A tyrosine on one strand of the target, a bacterial toxin-antitoxin system TumE family protein, lies where two light-chain loops of an antibody Fv converge. The heavy chain sits alongside, mostly over a short helix near the target's N-terminus. All structures here are modelled, and every verdict on binding is a prediction drawn from those models rather than a measurement.

The target sequence is: MLILKLLSDADFIVSYEVHDYRQWDRGFYYNIRIVFIDSSMLIAREYIDEPQRDYSFHWQNSDNKLLKRWDNAPHYRELMTFPYHMHMESWVIESMVVSLEDVLTQIEGILKDKKS

The starting design is: VH: QVQLPESGPRLVKPSETLSLTCSVSGESISSRDYLWTWIRQHPGKGLEWIGNINGRGFKLYSPSLKTRLTISIDTSKNQFYLRLNSATAADTAVYYCARLDISPEGYIKQLGGLDVWGQGTTVTVSS VL: DIVMTQSPLSLPVTPGEPASISCRSSQSLSESNINSSLDWYLQKPGQSPQLLIYLISNRYSGVPDRFSGSGSGTYFTLKISRVEAEDVGVYYCMQLSLVSYTFGQGTKVEIK

The predicted pose of the binder on its target:
């Protein structure tokens, strides 16, 4: 789905800010911050260089405290020992394929349940 | 027939706030198919995008203007607004409102264009 | 920001002859990237801009078929197969992306 349409249709989104954007012949990259009506924020990163797709969606409250994260790329600069690094990578990659739309649908459900 | 007349003060003093109104007629400003857009044109120069807004207040601002810029909307009046703080002579321009199509017929995943424009209003920032 | 550069900036024409205007972007526009687009606009003397072409090559409703758009990557072209007197004015390309919308400098088309 078109990202601009997706964000503009969502009644629980206030705004977004682009931190980085690149585009090329086989794909594009974005790093955007999406602000929600409760002042929480999603840091959304997606890298597409066909057929490769990597993503990281990091949802945090107004105090920068993690609420939930969805990604398919390992973020372990501190894994220095075999085999801990291998276990995390294989499990995470195989179990989930997640779009920005999926993430926003989950956040919408949480925000609207909290209000009711 | 959709129309987008701009209105507001034509002369603004430096350091004051530039404020404009776009009145939309011929359709609802709440439509999910469109973003309502401000564009300006400096004397003898080209076009510059300022920002856009939709019926629920979703906004995107030009990075160069965002620290001074507020765009707002009133769906009960079918109007959207531009406020640009701390005006300078560099803000002298013809200001247009325009409609951006984000759901073109037959292409759910495609951007359309700025398909309806106002007549434009000249704002001069001077002492 | 993506910078759009038009050429030529001034284009004198004779009615009945073809005209061509180019636009280069500082970043490539992939056809698989549905979150970016390129449009063409005409601002006739004393008028507001009007949409001619959206998404590189699609003519907006009511635009004559003598106008055509093409291009890929970083290079895009608007062509007028046979210029008419009402085609005079300033032509702009515009890119749209998630970060911003930017116009080229404009190409002034006038009868010589």
């Amino acid at each position: 789905m078109l990202i601009l349409k997706l964000l503009s249709d969502a009644d629980f989104i206030v705004s977004y800010e682009v931190h980085d954007y690149r585009q090329w012949d086989r794909g594009f990259y974005y790093n955007i911050r999406i602000v929600f009506i409760d002042s929480s924020m999603l840091i959304a990163r997606e890298y597409i260089d066909e057929p490769q797709r990597d993503y990281s969606f990091h949802w945090q409250n107004s105090d920068n405290k993690l609420l939930k994260r969805w990604d398919n790329a390992p973020h372990y600069r501190e894994l220095m020992t075999f085999p801990y690094h291998m276990h995390m990578e294989s499990w995470v990659i195989e179990s989930m394929v997640v779009s920005l739309e999926d993430v926003l649908t989950q956040i919408e459900g949480i925000l609207k349940d909290k209000k009711s | 027939q959709v129309q987008l007349p701009e209105s507001g003060p034509r002369l603004v003093k430096p350091s004051e706030t530039l404020s404009l109104t776009c009145s939309v007629s011929g359709e609802s400003i709440s439509s999910r198919d469109y973003l309502w857009t401000w564009i300006r044109q400096h004397p003898g120069k080209g076009l510059e995008w300022i920002g856009n807004i939709n019926g629920r207040g979703f906004k995107l601002y030009s990075p160069s203007l965002k620290t001074r810029l507020t765009i707002s909307i009133d769906t009960s009046k079918n109007q959207f607004y531009l406020r640009l703080n701390s005006a300078t002579a560099a803000d002298t321009a013809v200001y247009y409102c325009a409609r951006l199509d984000i759901s073109p017929e037959g292409y759910i995943k495609q951007l359309g264009g700025l398909d309806v424009w106002g007549q434009g209003t000249t704002v001069t920032v001077s002492s | 920001d993506i910078v759009m550069t038009q050429s030529p900036l001034s284009l004198p024409v004779t009615p009945g002859e073809p005209a061509s205007i180019s636009c280069r972007s500082s970043q490539s526009l992939s056809e698989s990237n549905i979150n970016s687009s390129l449009d063409w606009y005409l601002q006739k003397p004393g008028q507001s801009p009007q949409l001619l072409i959206y998404l590189i090559s699609n003519r907006y409703s009511g635009v004559p078929d003598r106008f055509s758009g093409s291009g890929s990557g970083t290079y895009f072209t608007l062509k007028i197969s046979r210029v008419e007197a009402e085609d005079v004015g300033v032509y702009y390309c515009m890119q749209l992306s998630l970060v911003s919308y930017t116009f080229g400098q404009g190409t002034k088309v006038e009868i010589k």

Binder residues carry the prefix H: or L: for the heavy or light chain, target residues carry none, and numbering is sequential along each chain. Each candidate is made from and compared with the template, the best design so far.

The first candidate carries H:L35N in CDR-H1, where the leucine rests against Leu4 of the target helix. Computed binding goes down sharply. The complex can no longer be modelled with confidence, so the asparagine's contacts are unknown. A polar amide is probably a poor substitute in a contact between two hydrocarbon side chains.

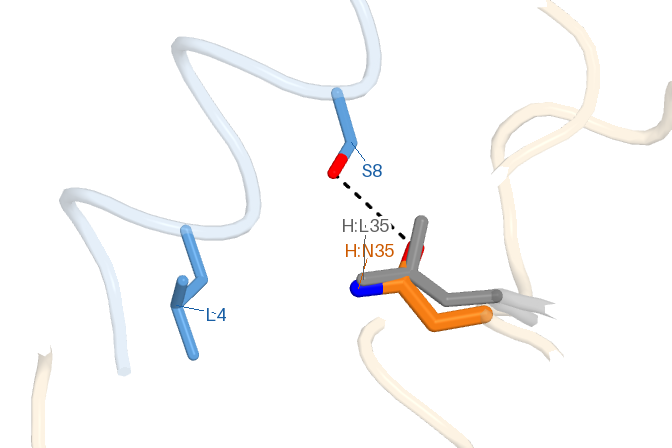
Mutation H:L35N is shown near Leu4 and Ser8, with the old side chain in gray, the new one in orange and target residues in blue. Throughout, dashed lines are the polar contacts of just the one model drawn; a bond that most other predictions lack is treated as absent in the text.

In CDR-H2, H:R56K replaces an arginine lying against Asp11, in the loop after the helix. Predicted binding is essentially unchanged. Lysine meets the same aspartate, and presumably either long, positively charged side chain suits this acidic neighbor. The starting design remains the template.

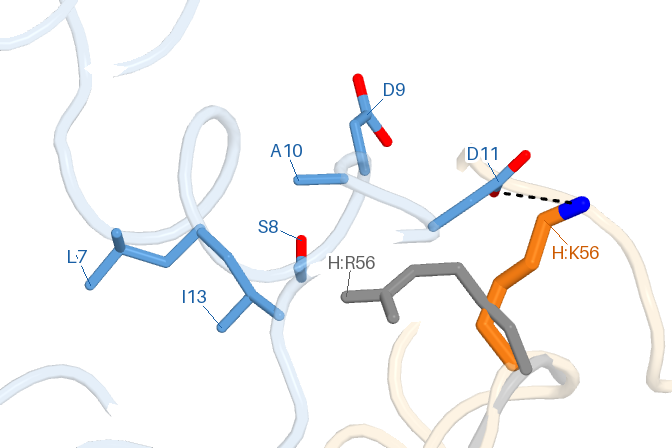
H:R56K is shown with the target segment from Leu7 to Asp11, and Ile13.

Mutation H:S103A removes the hydroxyl from a CDR-H3 serine that only grazes Lys5. The candidate comes out level and is not retained. Alanine is just as marginal a partner for Lys5, suggesting that the hydroxyl contributes little. Elsewhere, L:Asn35 loses contact with Leu2 at no evident cost.

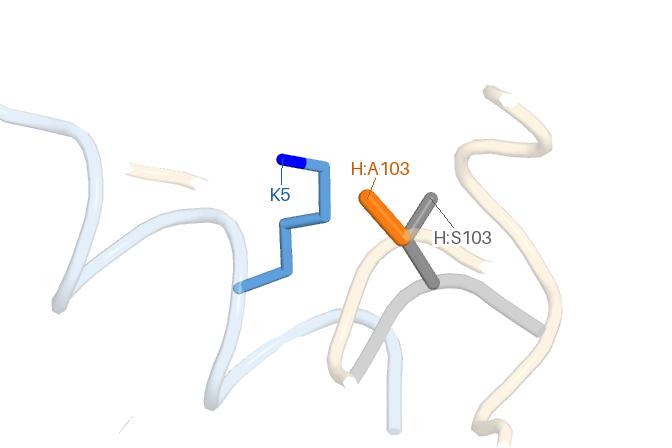
H:S103A is shown beside Lys5.

In CDR-L3, L:S97N changes a serine that scarcely reaches Tyr21, the tyrosine between the light-chain loops. The predicted effect is positive. Asparagine sits against Tyr21, and its greater size plausibly fills a gap while keeping the position polar. Nearby, L:Gln95 gains a hydrogen bond to Gln23, L:Gln27 packs against that same residue, and L:Ser28 packs against Asp25, although some contacts with Leu2, Ile13 and Tyr16 lapse. This candidate becomes the template.

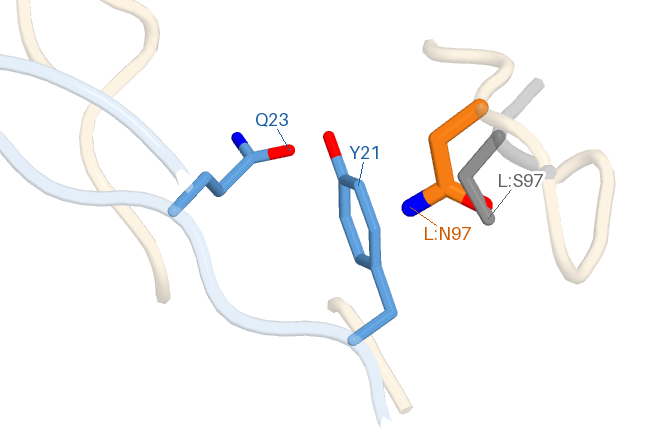
L:S97N is shown with Tyr21 and Gln23.

The adjacent mutation L:L98I alters a leucine that nestles among Ile3, Tyr21 and Tyr30 and hydrogen-bonds through its backbone to Tyr16. The calculation has no clear preference, so leucine stays. Isoleucine preserves these interactions and also reaches Val18, implying that this hydrophobic patch accepts either branching pattern.

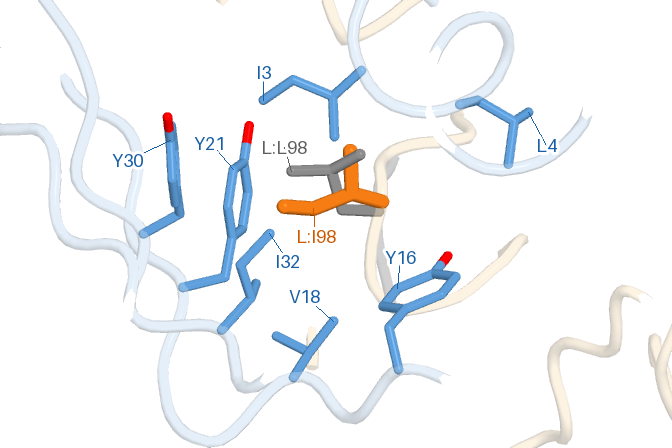
L:L98I is shown among Ile3, Tyr16, Val18, Tyr21 and Tyr30.

H:R56K now recurs on the updated template, where the arginine lies along Asp9, Ala10 and Asp11 and hydrogen-bonds to the Ala10 backbone. Computed binding holds about steady, and arginine is kept. Lysine retains only the Asp11 contact, while H:Leu60 regains Tyr16 and L:Ile34 leaves Met1. The arginine's additional interactions may be worth little, or the shifts elsewhere may offset their loss.

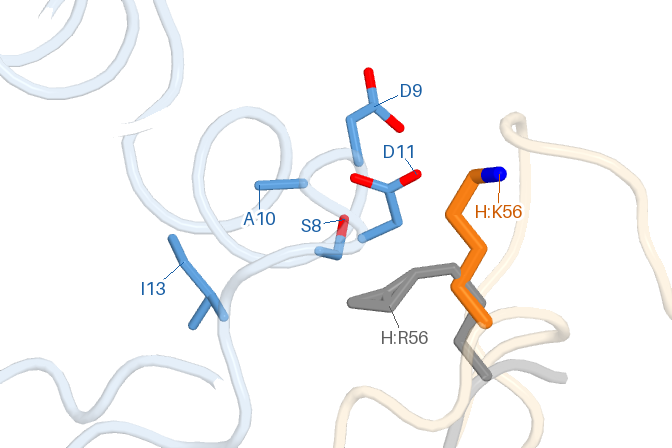
H:R56K is shown on the updated template near Asp9, Ala10 and Asp11.

With H:I102W, a large aromatic side chain replaces a CDR-H3 isoleucine that leans on Lys5. The predicted effect is neutral, and the template stands. Tryptophan spreads across Leu2, Leu4 and Lys5, so there appears to be room for it, but the contacts do not explain why the wider coverage brings no gain.

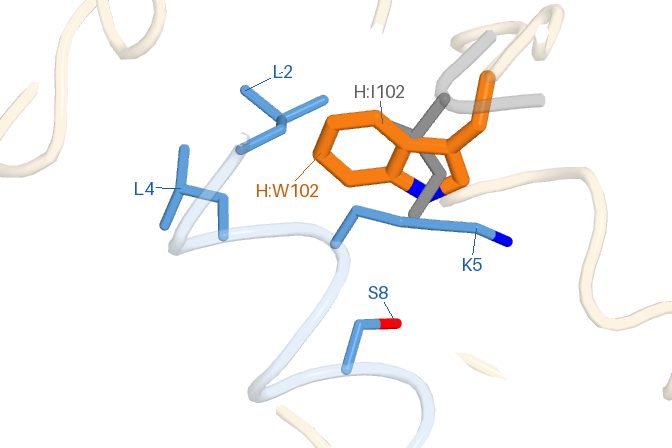
H:I102W is shown against Leu2, Leu4, Lys5 and Ser8.

In CDR-L1, L:S36T adds a methyl group to a serine at the fringe of Tyr21 and Gln23. The mutation is neither favored nor disfavored by the calculation and is set aside. Although L:Asn35 recovers its contact with Leu2, the threonine itself remains peripheral, probably too far out to matter.

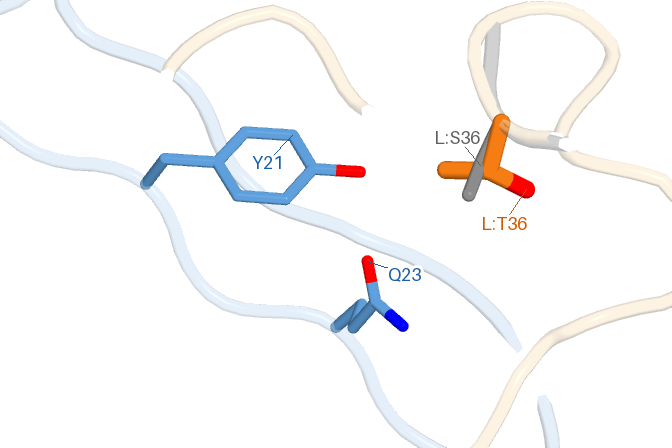
L:S36T is shown near Tyr21 and Gln23.

Mutation L:S28T makes the same exchange at a serine that touches Trp24 and Asp25 and forms a backbone hydrogen bond to Gln23. Predicted binding stays much the same, and serine is retained. Threonine keeps the packing but loses the hydrogen bond. L:Gln95 and L:Ser32 also lose their bonds to Gln23 and Glu50, respectively, whereas L:Ser30 gains bonds to Gln23 and Trp24, and L:Asn33 to Gln23. The polar network seems able to trade partners at little net cost.

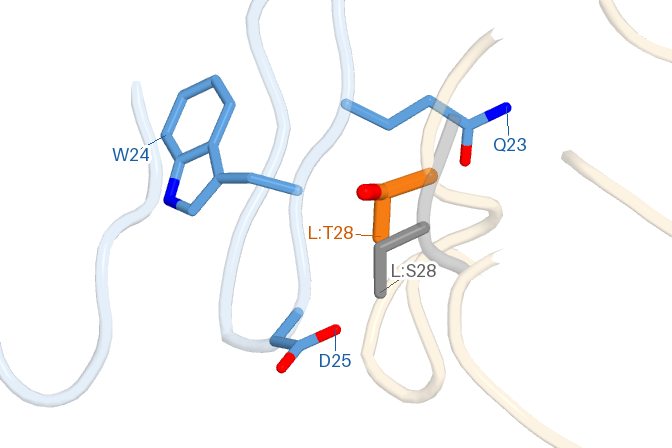
L:S28T is shown alongside Gln23, Trp24 and Asp25.

The candidate with L:L98P revisits the leucine that contacts Ile3, Tyr21 and Tyr30 and whose backbone bonds to Tyr16. It comes out behind in the prediction. Proline still meets Ile3 and Tyr21, but the Tyr30 contact and the hydrogen bond disappear, and other contacts shift in both chains. Since isoleucine is tolerated, the likely fault is proline's shorter reach or its ring, which constrains the backbone and leaves it without an amide hydrogen.

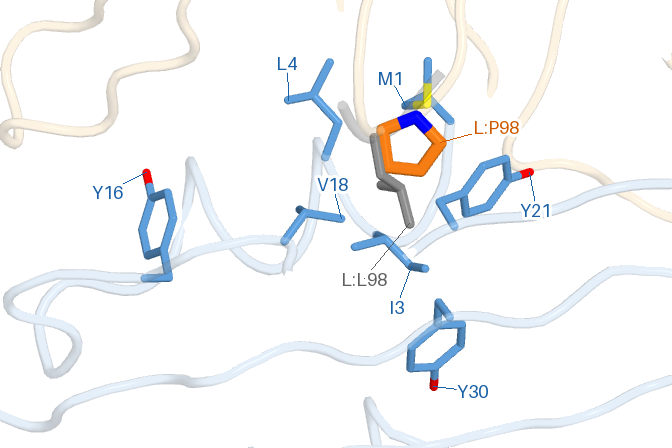
L:L98P is shown with Ile3, Tyr16, Tyr21 and Tyr30.

In CDR-L1, L:N33L substitutes a similarly sized nonpolar residue for an asparagine that hydrogen-bonds to Tyr21 and lies against Phe28. Predicted binding is reduced. Leucine finds no lasting contact with the target, and neighboring residues lose interactions with Gln23 and Glu50. The amide's bond to the tyrosine, which a leucine side chain cannot make, probably helps position this loop.

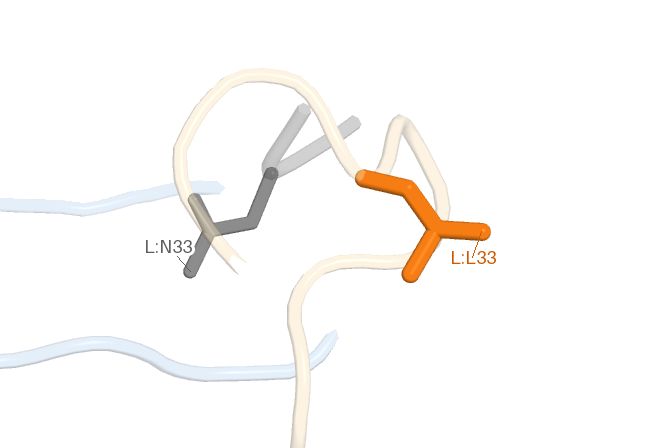
L:N33L is shown with the old binder laid onto the new pose, and no target residue is close enough to be drawn.

One residue earlier, L:S32Q lengthens a serine that hydrogen-bonds to Glu50. The candidate roughly ties with the template and is not carried forward. Glutamine rests against Glu50 without the hydrogen bond, which suggests that packing can stand in for it here.

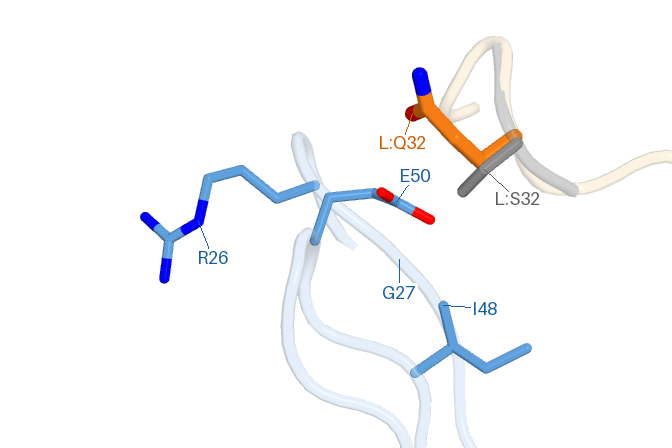
L:S32Q is shown near Arg26, Gly27, Ile48 and Glu50.

Mutation L:N97R places arginine at the position where the acquired asparagine abuts Tyr21. It is strongly disfavored by the calculation. No reliable arrangement of the complex emerges, leaving no contacts to interpret. Taken with serine and asparagine, the result hints at a confined space that a modest amide fills but a long, charged side chain does not fit.

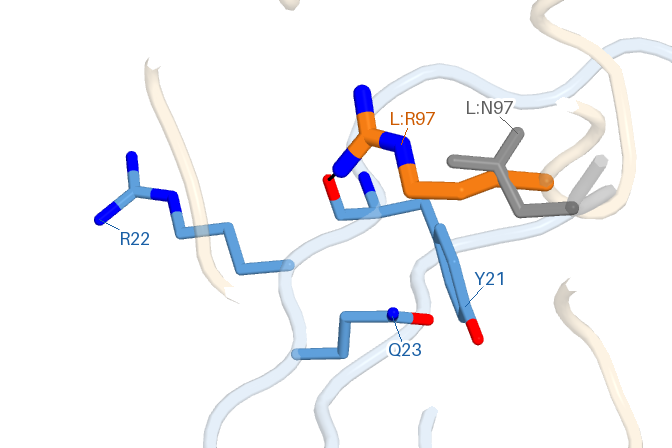
L:N97R is shown beside Tyr21, Arg22 and Gln23.

In CDR-H2, H:F58L exchanges a phenylalanine that spans Leu4, Leu7 and Ser8 of the helix and Tyr16 of the neighboring strand. Computed binding goes up substantially. Leucine keeps Leu7 and Tyr16, gives up Leu4 and Ser8, and reaches Ser15. Around it, H:Asn54 gains a hydrogen bond to Ser8 and H:Leu60 returns to Tyr16, while L:Ile34 parts from Met1. The smaller, still hydrophobic side chain may let the whole loop settle more closely against helix and strand. The mutation joins L:S97N in the template.

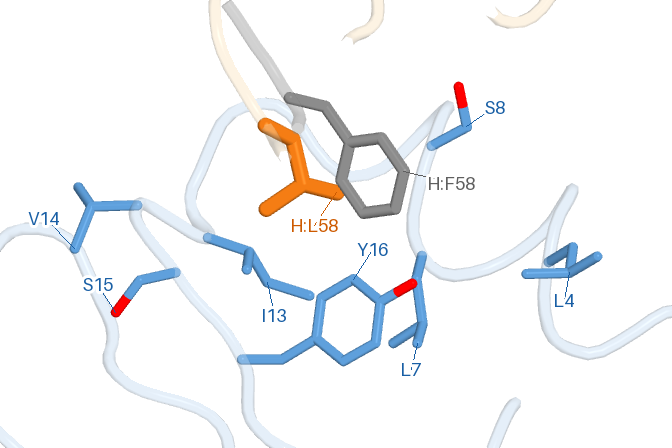
H:F58L is shown among Leu4, Leu7, Ser8, Ser15 and Tyr16.

On this template, L:S32Y introduces an aromatic ring in place of the serine that touches and hydrogen-bonds to Glu50. The predicted effect is negligible, and serine stays. Tyrosine lies against Arg26 and Glu50 without the hydrogen bond, and the loop exchanges some bonds to Gln23 and Trp24 for others to the backbone of Asp25 and Gly27. As with glutamine, gains and losses appear to balance.

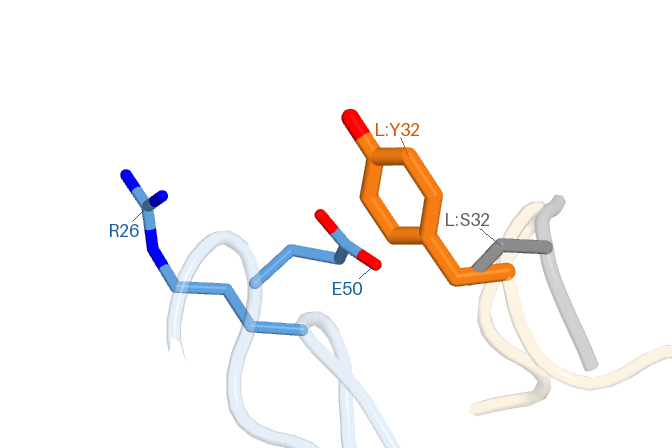
L:S32Y is shown with Arg26 and Glu50.

The best design overall carries L:S97N and H:F58L. It comes out far ahead of the starting design in the prediction, and its interface is modelled with confidence.

Its sequence is: VH: QVQLPESGPRLVKPSETLSLTCSVSGESISSRDYLWTWIRQHPGKGLEWIGNINGRGLKLYSPSLKTRLTISIDTSKNQFYLRLNSATAADTAVYYCARLDISPEGYIKQLGGLDVWGQGTTVTVSS VL: DIVMTQSPLSLPVTPGEPASISCRSSQSLSESNINSSLDWYLQKPGQSPQLLIYLISNRYSGVPDRFSGSGSGTYFTLKISRVEAEDVGVYYCMQLNLVSYTFGQGTKVEIK

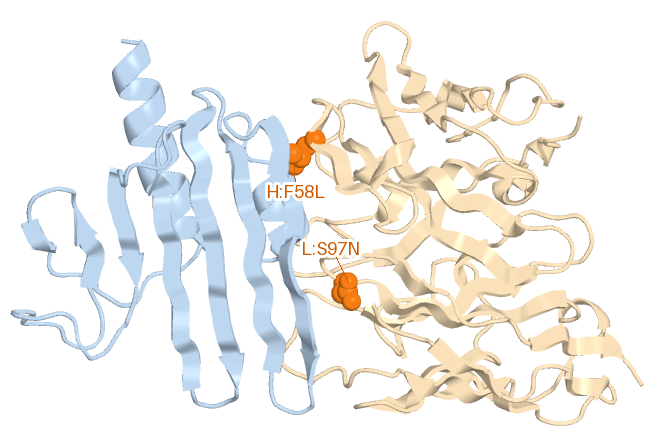
The whole final complex is shown with the target in pale blue, the binder in pale orange, and the side chains introduced by L:S97N and H:F58L as orange spheres.

The predictions favor a binder that closely surrounds Tyr21 while also covering the N-terminal helix. On the light chain, this means a hydrogen-bonding amide at L:33, a compact asparagine at L:97, and a branched hydrophobic residue, leucine or isoleucine, at L:98 against Ile3, Tyr21 and Tyr30. On the heavy chain, they favor leucine at H:35, which meets Leu4 in the starting model, and leucine over phenylalanine at H:58 between Leu7 and Tyr16. Basic residues face the target's acidic groups: either arginine or lysine serves at H:56 beside Asp11, and the final model has salt bridges from H:Arg32 to Asp9 and from H:Lys66 to Glu17, although no mutation tests these bridges.

The substitutions tried at H:102, H:103, L:28, L:32 and L:36 leave predicted binding about where it was, even when they add contacts. What the calculation advises against is a polar amide at H:35, a nonpolar replacement for the amide at L:33, proline at L:98, and a long, charged side chain at L:97 beside Tyr21.